Researcher: The target is a DUF721 domain-containing protein from a Bacteroidota bacterium: MSDIKPLGKVLEDLLQMYRLKSKVNEVNLTRDWEAIVGPLIAKKTEKIVLKNGVLHITISSAPLKQELRYSKDQILSLIEERFGKGYVTGLEVH

The starting antibody Fv, numbered sequentially along each chain, is: VH: EVQLVESGGGLVQPGGSLRLSCVASGFTSDDADMNWVRQAPGKGLEWLSYINADGILIYYADSVKGRFTISRDNAKNSMYLQMNSLRAEDTAVYYCVRSGYEDNEDNQLEIEESWGQGTLVTVSS VL: DIVMTQSPLSLPVTPGEPASISCRSSQSLFHLPFQYLDWYLQKPGQSPQLLIYLASYRASGVPDRFSGSGSGTDFTLKISRVEAEDVGVYYCMQSFPPKTFGQGTRLEIK

Structure prediction before any mutation:
Amino acid sequence: MSDIKPLGKVLEDLLQMYRLKSKVNEVNLTRDWEAIVGPLIAKKTEKIVLKNGVLHITISSAPLKQELRYSKDQILSLIEERFGKGYVTGLEVH
Amino acid sequence: EVQLVESGGGLVQPGGSLRLSCVASGFTSDDADMNWVRQAPGKGLEWLSYINADGILIYYADSVKGRFTISRDNAKNSMYLQMNSLRAEDTAVYYCVRSGYEDNEDNQLEIEESWGQGTLVTVSS
Amino acid sequence: DIVMTQSPLSLPVTPGEPASISCRSSQSLFHLPFQYLDWYLQKPGQSPQLLIYLASYRASGVPDRFSGSGSGTDFTLKISRVEAEDVGVYYCMQSFPPKTFGQGTRLEIK
Repeated sequence: MSDIKPLGKVLEDLLQMYRLKSKVNEVNLTRDWEAIVGPLIAKKTEKIVLKNGVLHITISSAPLKQELRYSKDQILSLIEERFGKGYVTGLEVH
Repeated sequence: EVQLVESGGGLVQPGGSLRLSCVASGFTSDDADMNWVRQAPGKGLEWLSYINADGILIYYADSVKGRFTISRDNAKNSMYLQMNSLRAEDTAVYYCVRSGYEDNEDNQLEIEESWGQGTLVTVSS
Repeated sequence: DIVMTQSPLSLPVTPGEPASISCRSSQSLFHLPFQYLDWYLQKPGQSPQLLIYLASYRASGVPDRFSGSGSGTDFTLKISRVEAEDVGVYYCMQSFPPKTFGQGTRLEIK
């Protein structure tokens, strides 16, 4: 016999689980970033944030930033190869 | 100019251990990647290990995996190679290598790389 | 496990003439957007020094008579006019960790 939970409690539990999973995914992306993109891109990456499924990377080199904006799909493919589909939904280069 | 000084080499028996140190001096930053490379007498270069700037990403060559451990202490501008279970084929000059990344005057990425003078490790009965 | 194969292994050259060294990898060295292939020179009695990085960029202080080219699995180092100071052993290296050196090419003045 299972207990019935209030709808508000069920929604709160789901939101908490989503926040924890998102934070774990961000930590894994940060730890593996150089392995995914190589030492040169990683060296110029100042910040990595996963927000609302979109990976935000801050790049300190203007020429590299421009190159990466043209290559978003390839970078997303590298992330999918390592972590599986749906790990991130998009990439923003700042 | 960055200078690298290796130390800790010497004569050791097979099965023994040594710890190599590499100390950087001059203008340095903790954003450099570090490597160990060795060269057996009369032979070519063999890359051994890599550690990135924050120490999170580490790789080893198959020939040393499980026996050698790389580490770094950025506060001391130092890198280390712990070598265990040494074998005769580990006899070589060991170099530390620092790779830094800078934008040049044209905002293009430039690699600056420094090599130490090497330290000799001899593994012999 | 990437194998780097250099050719030739020995290269006698007349001073003033061009030289070319080939390096072939067992796998593509392209990792967006770069070709992770470096060239080194080890002069007699010295530590190795970086000449070319990312296939085609000259390291600081390297004379412009040195140039690198290639992509994927095939790479070439060229010296437009060999000088006596160019004597030594040249290595290619695939530089996306874990890294791998080629066997070396000994350049000598004949």

Where do they meet?

Modeller: On a mostly helical site. The light chain covers target Pro39, Leu40 and nearby nonpolar residues, while the heavy chain meets target Glu34, Leu40, Lys43 and Lys44. All structures and effects here come from comparing computed interfaces, not from measurement.

Researcher: Heavy-chain Tyr101, in CDR-H3, rests against target Leu40 and Lys43. Does the Tyr101→Val mutant bind more tightly than the starting design?

Modeller: Yes, it is predicted to bind more tightly, and becomes the baseline. Valine keeps both contacts and adds target Lys44, though heavy-chain Leu109 leaves target Leu40. A compact side chain may fit better here.

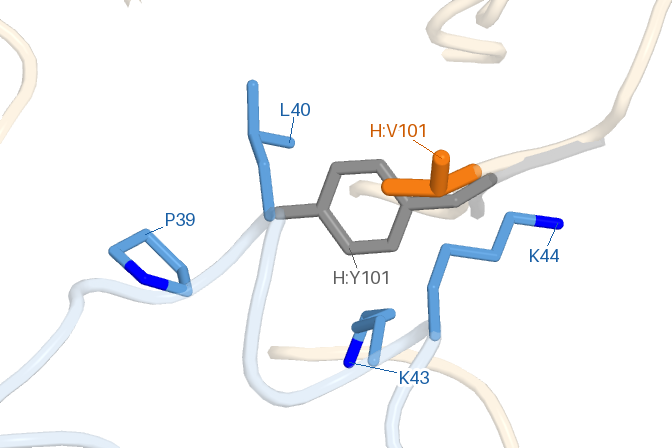
Heavy-chain Tyr101→Val, with the old side chain gray, the new one orange, and target Pro39, Leu40, Lys43 and Lys44 blue. Throughout, dashed lines are the polar contacts of just the one model drawn; the text goes by what most predictions agree on, which may be fewer bonds.

Researcher: Heavy-chain Asp103, in the same loop, forms a salt bridge with target Lys44. Does Asp103→Ser make a better or a worse binder?

Modeller: A far worse one, by prediction. The mutant cannot be placed reliably, plausibly because neutral serine cannot replace the charge pairing.

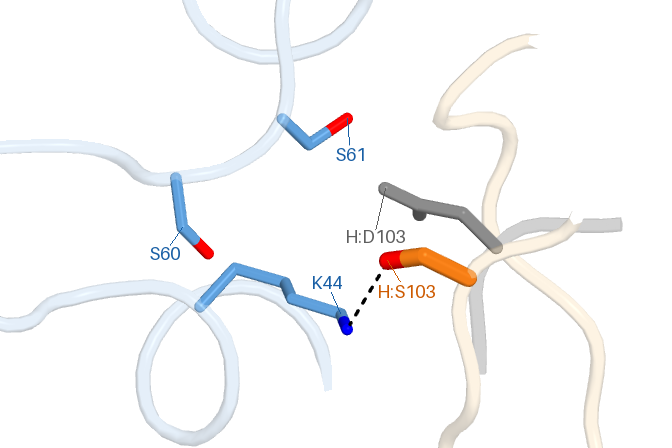
Heavy-chain Asp103→Ser, with target Lys44, Ser60 and Ser61.

Researcher: Light-chain Leu29, in CDR-L1, has no lasting target contact. With Leu29→Val, does the binder hold on any differently?

Modeller: Yes, it is modelled to hold on better, and the swap joins the baseline. Valine makes no lasting contact either, so contacts don't explain the gain.

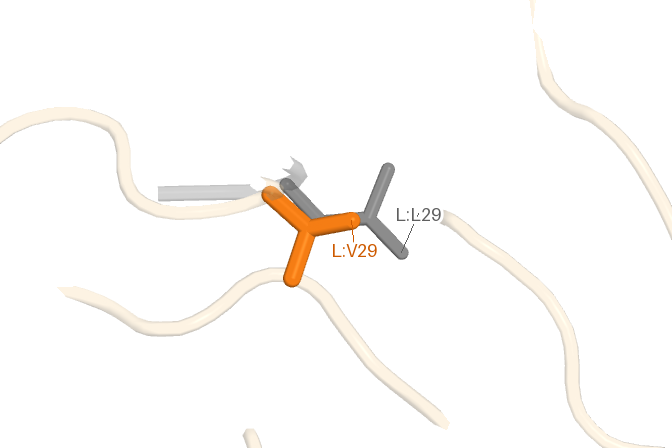
Light-chain Leu29→Val, with no target residue close enough to draw.

Researcher: Heavy-chain Leu57, in CDR-H2, lies against target Glu34 and Ala35. Would Leu57→Lys be preferred over the baseline?

Modeller: No, the baseline is predicted to bind better. Lysine forms a salt bridge with target Glu34, and contacts appear elsewhere, but heavy-chain Tyr50 and Asn52 lose their hydrogen bonds to that glutamate. Those bonds may be worth more than the new pairing.

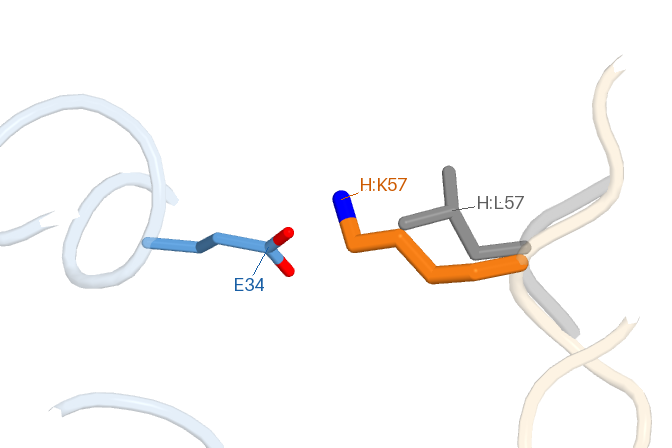
Heavy-chain Leu57→Lys beside target Glu34, with the old binder laid onto the new pose.

Researcher: Heavy-chain Asp33, in CDR-H1, pairs with target Lys43 but sits near the like-charged target Glu34. Does Asp33→Glu bind more tightly?

Modeller: No, about as tightly in the prediction, so aspartate stays. Glutamate only grazes target Pro39. Losing an attraction and a repulsion together may cancel out.

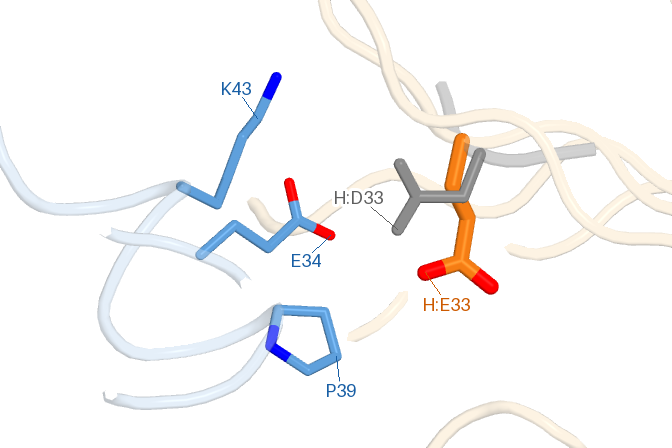
Heavy-chain Asp33→Glu, with target Glu34, Pro39 and Lys43.

Researcher: Light-chain Tyr36, in CDR-L1, covers target Pro39 and Leu40. Is Tyr36→His a better or a worse binder?

Modeller: A far worse predicted binder, with no dependable placement. The smaller, more polar ring probably covers this nonpolar patch poorly.

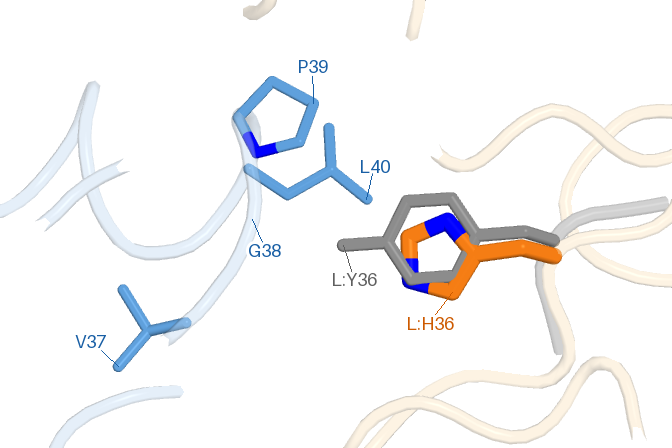
Light-chain Tyr36→His, with target Val37, Gly38, Pro39 and Leu40.

Researcher: Heavy-chain Ile111, in CDR-H3, also touches target Leu40. Does Ile111→Glu change the binder's hold?

Modeller: Yes, its computed hold weakens. Glutamate makes no consistent target contact, probably because a carboxylate prefers water to a leucine surface.

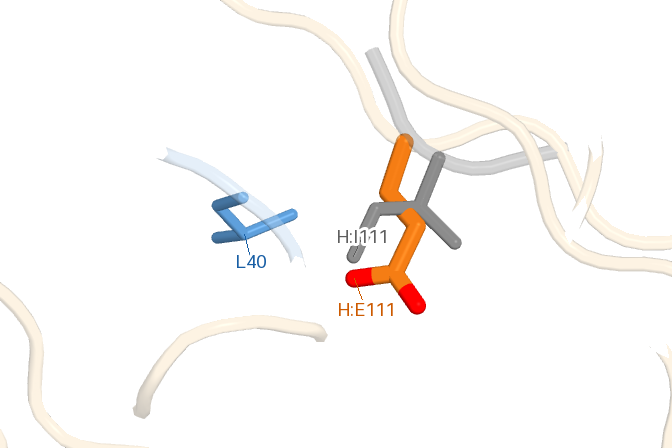
Heavy-chain Ile111→Glu beside target Leu40.

Researcher: Heavy-chain Ala32 grazes target Lys43, heavy-chain Leu57 meets target Glu34 and Ala35, and light-chain Phe34 lies on target Leu40 and Leu64. Would heavy-chain Ala32→Met/heavy-chain Leu57→Phe/light-chain Phe34→Leu be preferred?

Modeller: No, the baseline is predicted to bind far better. No trustworthy arrangement emerges. Added heavy-chain bulk or the lost light-chain ring could be responsible, but no single swap can be blamed.

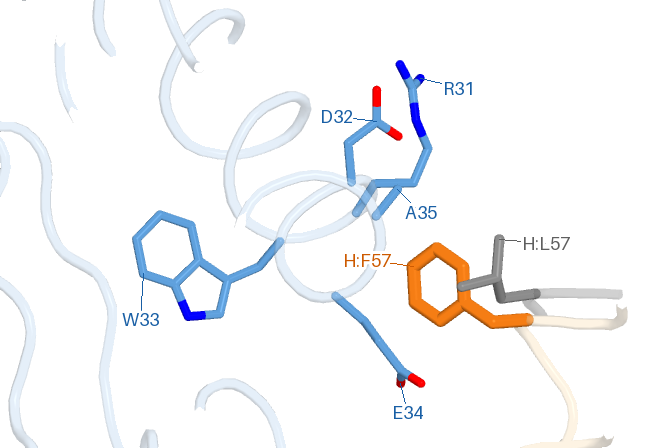
Heavy-chain Leu57→Phe, with target Arg31, Trp33, Glu34 and Ala35.

Researcher: In CDR-H3, heavy-chain Glu102 brushes target Lys44, heavy-chain Asn107 brushes target Ser61 and Pro63, and heavy-chain Glu112 has no stable contact. Does Glu102→Thr/Asn107→Gly/Glu112→Asp bind more tightly?

Modeller: Yes, more tightly by prediction, and all three enter the baseline. Their contacts remain marginal or absent and don't explain it. Loop shape or reduced negative charge might, but the credit belongs to the set.

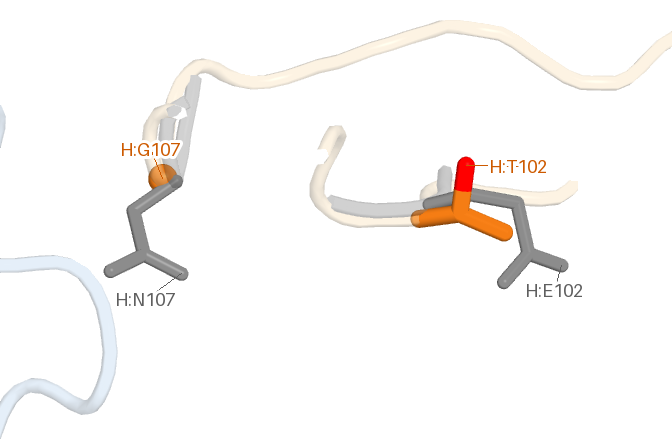
Heavy-chain Glu102→Thr/Asn107→Gly, with no target residue near enough to draw.

Researcher: Back at light-chain Tyr36, over target Pro39 and Leu40, does Tyr36→Arg make a better or a worse binder?

Modeller: A far worse one as modelled, with no reliable binding position. Together with histidine, this suggests the patch needs tyrosine's broad, uncharged ring.

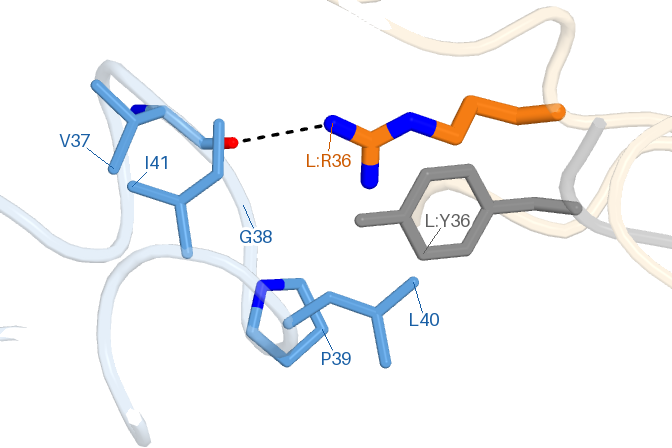
Light-chain Tyr36→Arg, with target Val37 through Ile41.

Researcher: Light-chain Pro33, in CDR-L1, sits against target Ile41, Leu64 and Glu67. With Pro33→Ser, does the binder hold on differently?

Modeller: Yes, it is expected to hold on better, and this becomes the baseline. Serine hydrogen-bonds to target Glu67. Light-chain His31 gains a hydrogen bond to the target Ile36 backbone and contacts with target Val37 and Leu78, while light-chain Leu32 leaves target Ser71. Removing proline's constraint may let the loop settle differently.

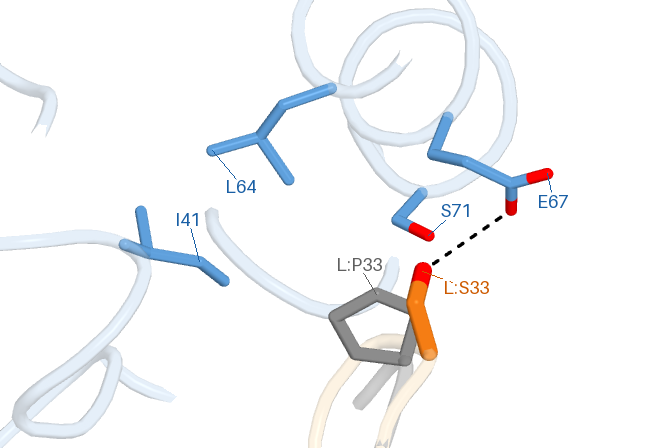
Light-chain Pro33→Ser, with target Ile41, Leu64, Glu67 and Ser71.

Researcher: With light-chain His31 now engaging target Ile36, Val37 and Leu78, would His31→Lys be preferred?

Modeller: No, the baseline's predicted binding is far better. Lysine keeps none of those contacts, although heavy-chain Asp33 and Val101 gain packing against target Lys43 and Leu40, respectively. A flexible, charged chain seems a poor substitute for a ring that both packs and hydrogen-bonds.

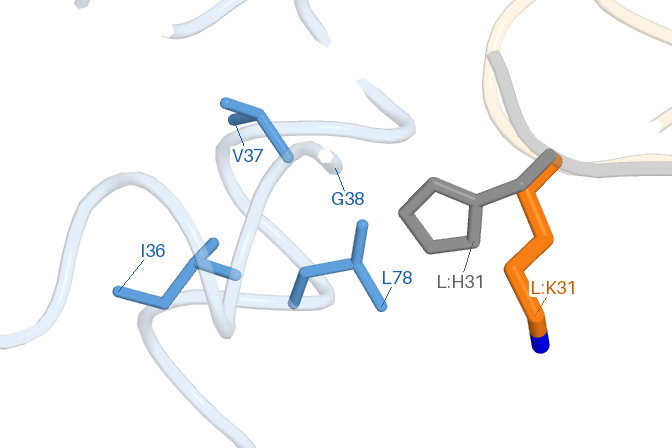
Light-chain His31→Lys, with target Ile36, Val37, Gly38 and Leu78.

Researcher: Heavy-chain Asp30, in CDR-H1, has no persistent target contact. Does Asp30→Ser bind more tightly?

Modeller: No, computed binding is about the same, so the baseline stands. Serine doesn't engage the target either, which probably explains the tolerance.

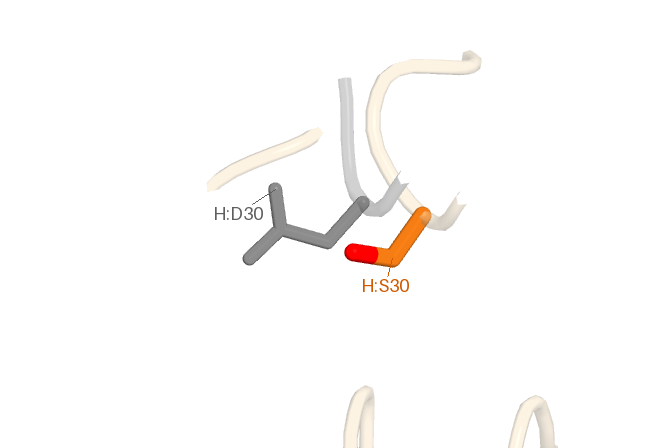
Heavy-chain Asp30→Ser, with no target residue within drawing range.

Researcher: Light-chain Phe96, in CDR-L3, lies over target Gly38 and Pro39. Is Phe96→Leu a better or a worse binder?

Modeller: A far worse one in the prediction. Leucine only skims target Pro39. Some heavy-chain contacts form with target Leu40 and Lys43, but others go, including the salt bridge from heavy-chain Asp103 to target Lys44. The flat ring may help position the whole interface.

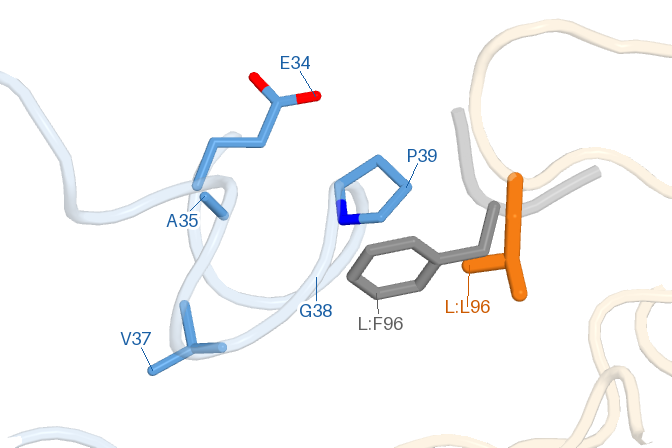
Light-chain Phe96→Leu, with target Glu34, Ala35, Val37, Gly38 and Pro39.

Researcher: Heavy-chain Ala53, in CDR-H2, just reaches target Lys43. Does Ala53→Asp change the hold?

Modeller: Not really; the modelled hold is much as before, and alanine stays. Aspartate forms a salt bridge with that lysine, but the cost of shedding water may offset it.

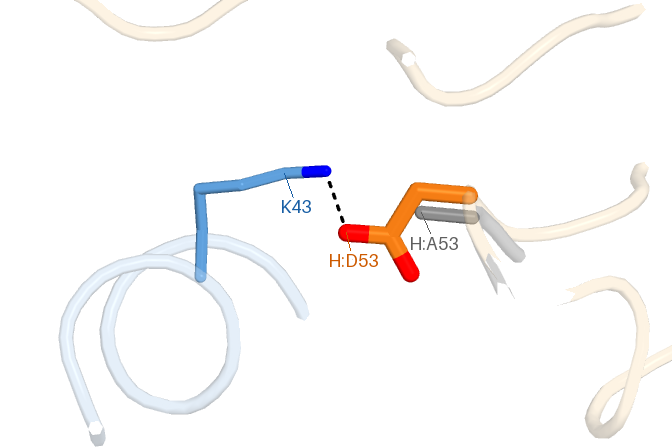
Heavy-chain Ala53→Asp beside target Lys43.

Researcher: Heavy-chain Leu109, in CDR-H3, leans on target Lys44. Would Leu109→Asp be preferred?

Modeller: No, the baseline is expected to bind better. Aspartate keeps the contact and adds a salt bridge, but target Lys44 already has heavy-chain Asp103 as a partner. Leucine against the lysine's hydrocarbon stem may be more useful.

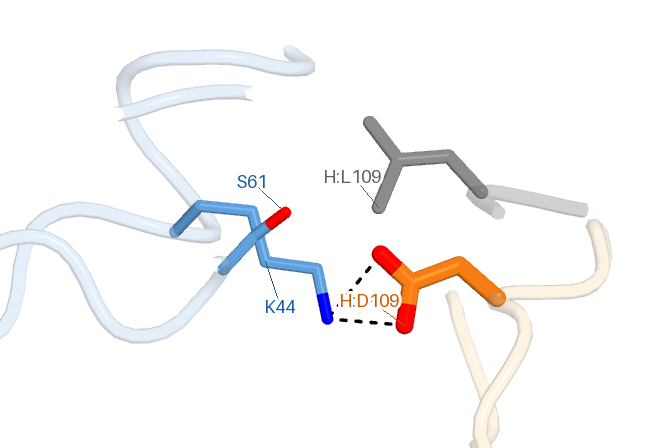
Heavy-chain Leu109→Asp, with target Lys44 and Ser61.

Researcher: Which design is best overall?

Modeller: The one carrying heavy-chain Tyr101→Val/Glu102→Thr/Asn107→Gly/Glu112→Asp and light-chain Leu29→Val/Pro33→Ser. It is predicted to bind far better than the start, with moderate confidence in its interface.

Its sequence is: VH: EVQLVESGGGLVQPGGSLRLSCVASGFTSDDADMNWVRQAPGKGLEWLSYINADGILIYYADSVKGRFTISRDNAKNSMYLQMNSLRAEDTAVYYCVRSGVTDNEDGQLEIDESWGQGTLVTVSS VL: DIVMTQSPLSLPVTPGEPASISCRSSQSVFHLSFQYLDWYLQKPGQSPQLLIYLASYRASGVPDRFSGSGSGTDFTLKISRVEAEDVGVYYCMQSFPPKTFGQGTRLEIK

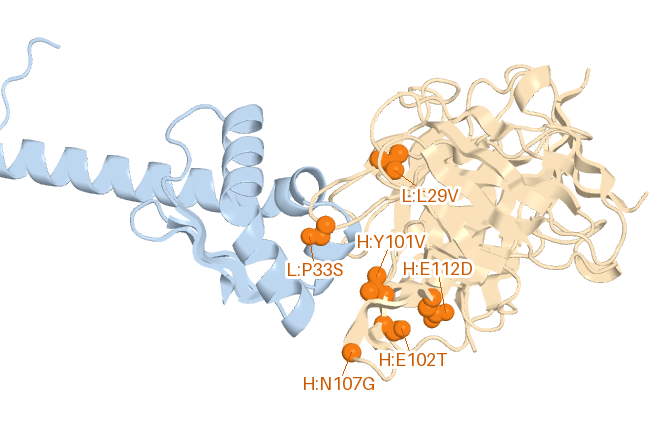
The final complex, with the target pale blue, the binder pale orange and the changed side chains as orange spheres.

Researcher: What does this target want from a binder?

Modeller: The predictions favor nonpolar cover around target Gly38, Pro39 and Leu40, especially the rings of light-chain Tyr36 and Phe96, with isoleucine preferred to glutamate at heavy-chain 111. Light-chain Leu32 and Phe34 extend that cover, though neither is swapped alone.

They also favor particular polar partners: heavy-chain Asp103 for target Lys44, light-chain His31 for the target Ile36 backbone, light-chain Ser33 for target Glu67, and probably heavy-chain Tyr50 and Asn52 for target Glu34. Compact valines suit heavy-chain 101 and light-chain 29.

They argue against giving up the rings at light-chain 31, 36 and 96, and against trading nonpolar packing for charge. At heavy-chain 57 and 109, predicted binding weakens even though a new salt bridge forms.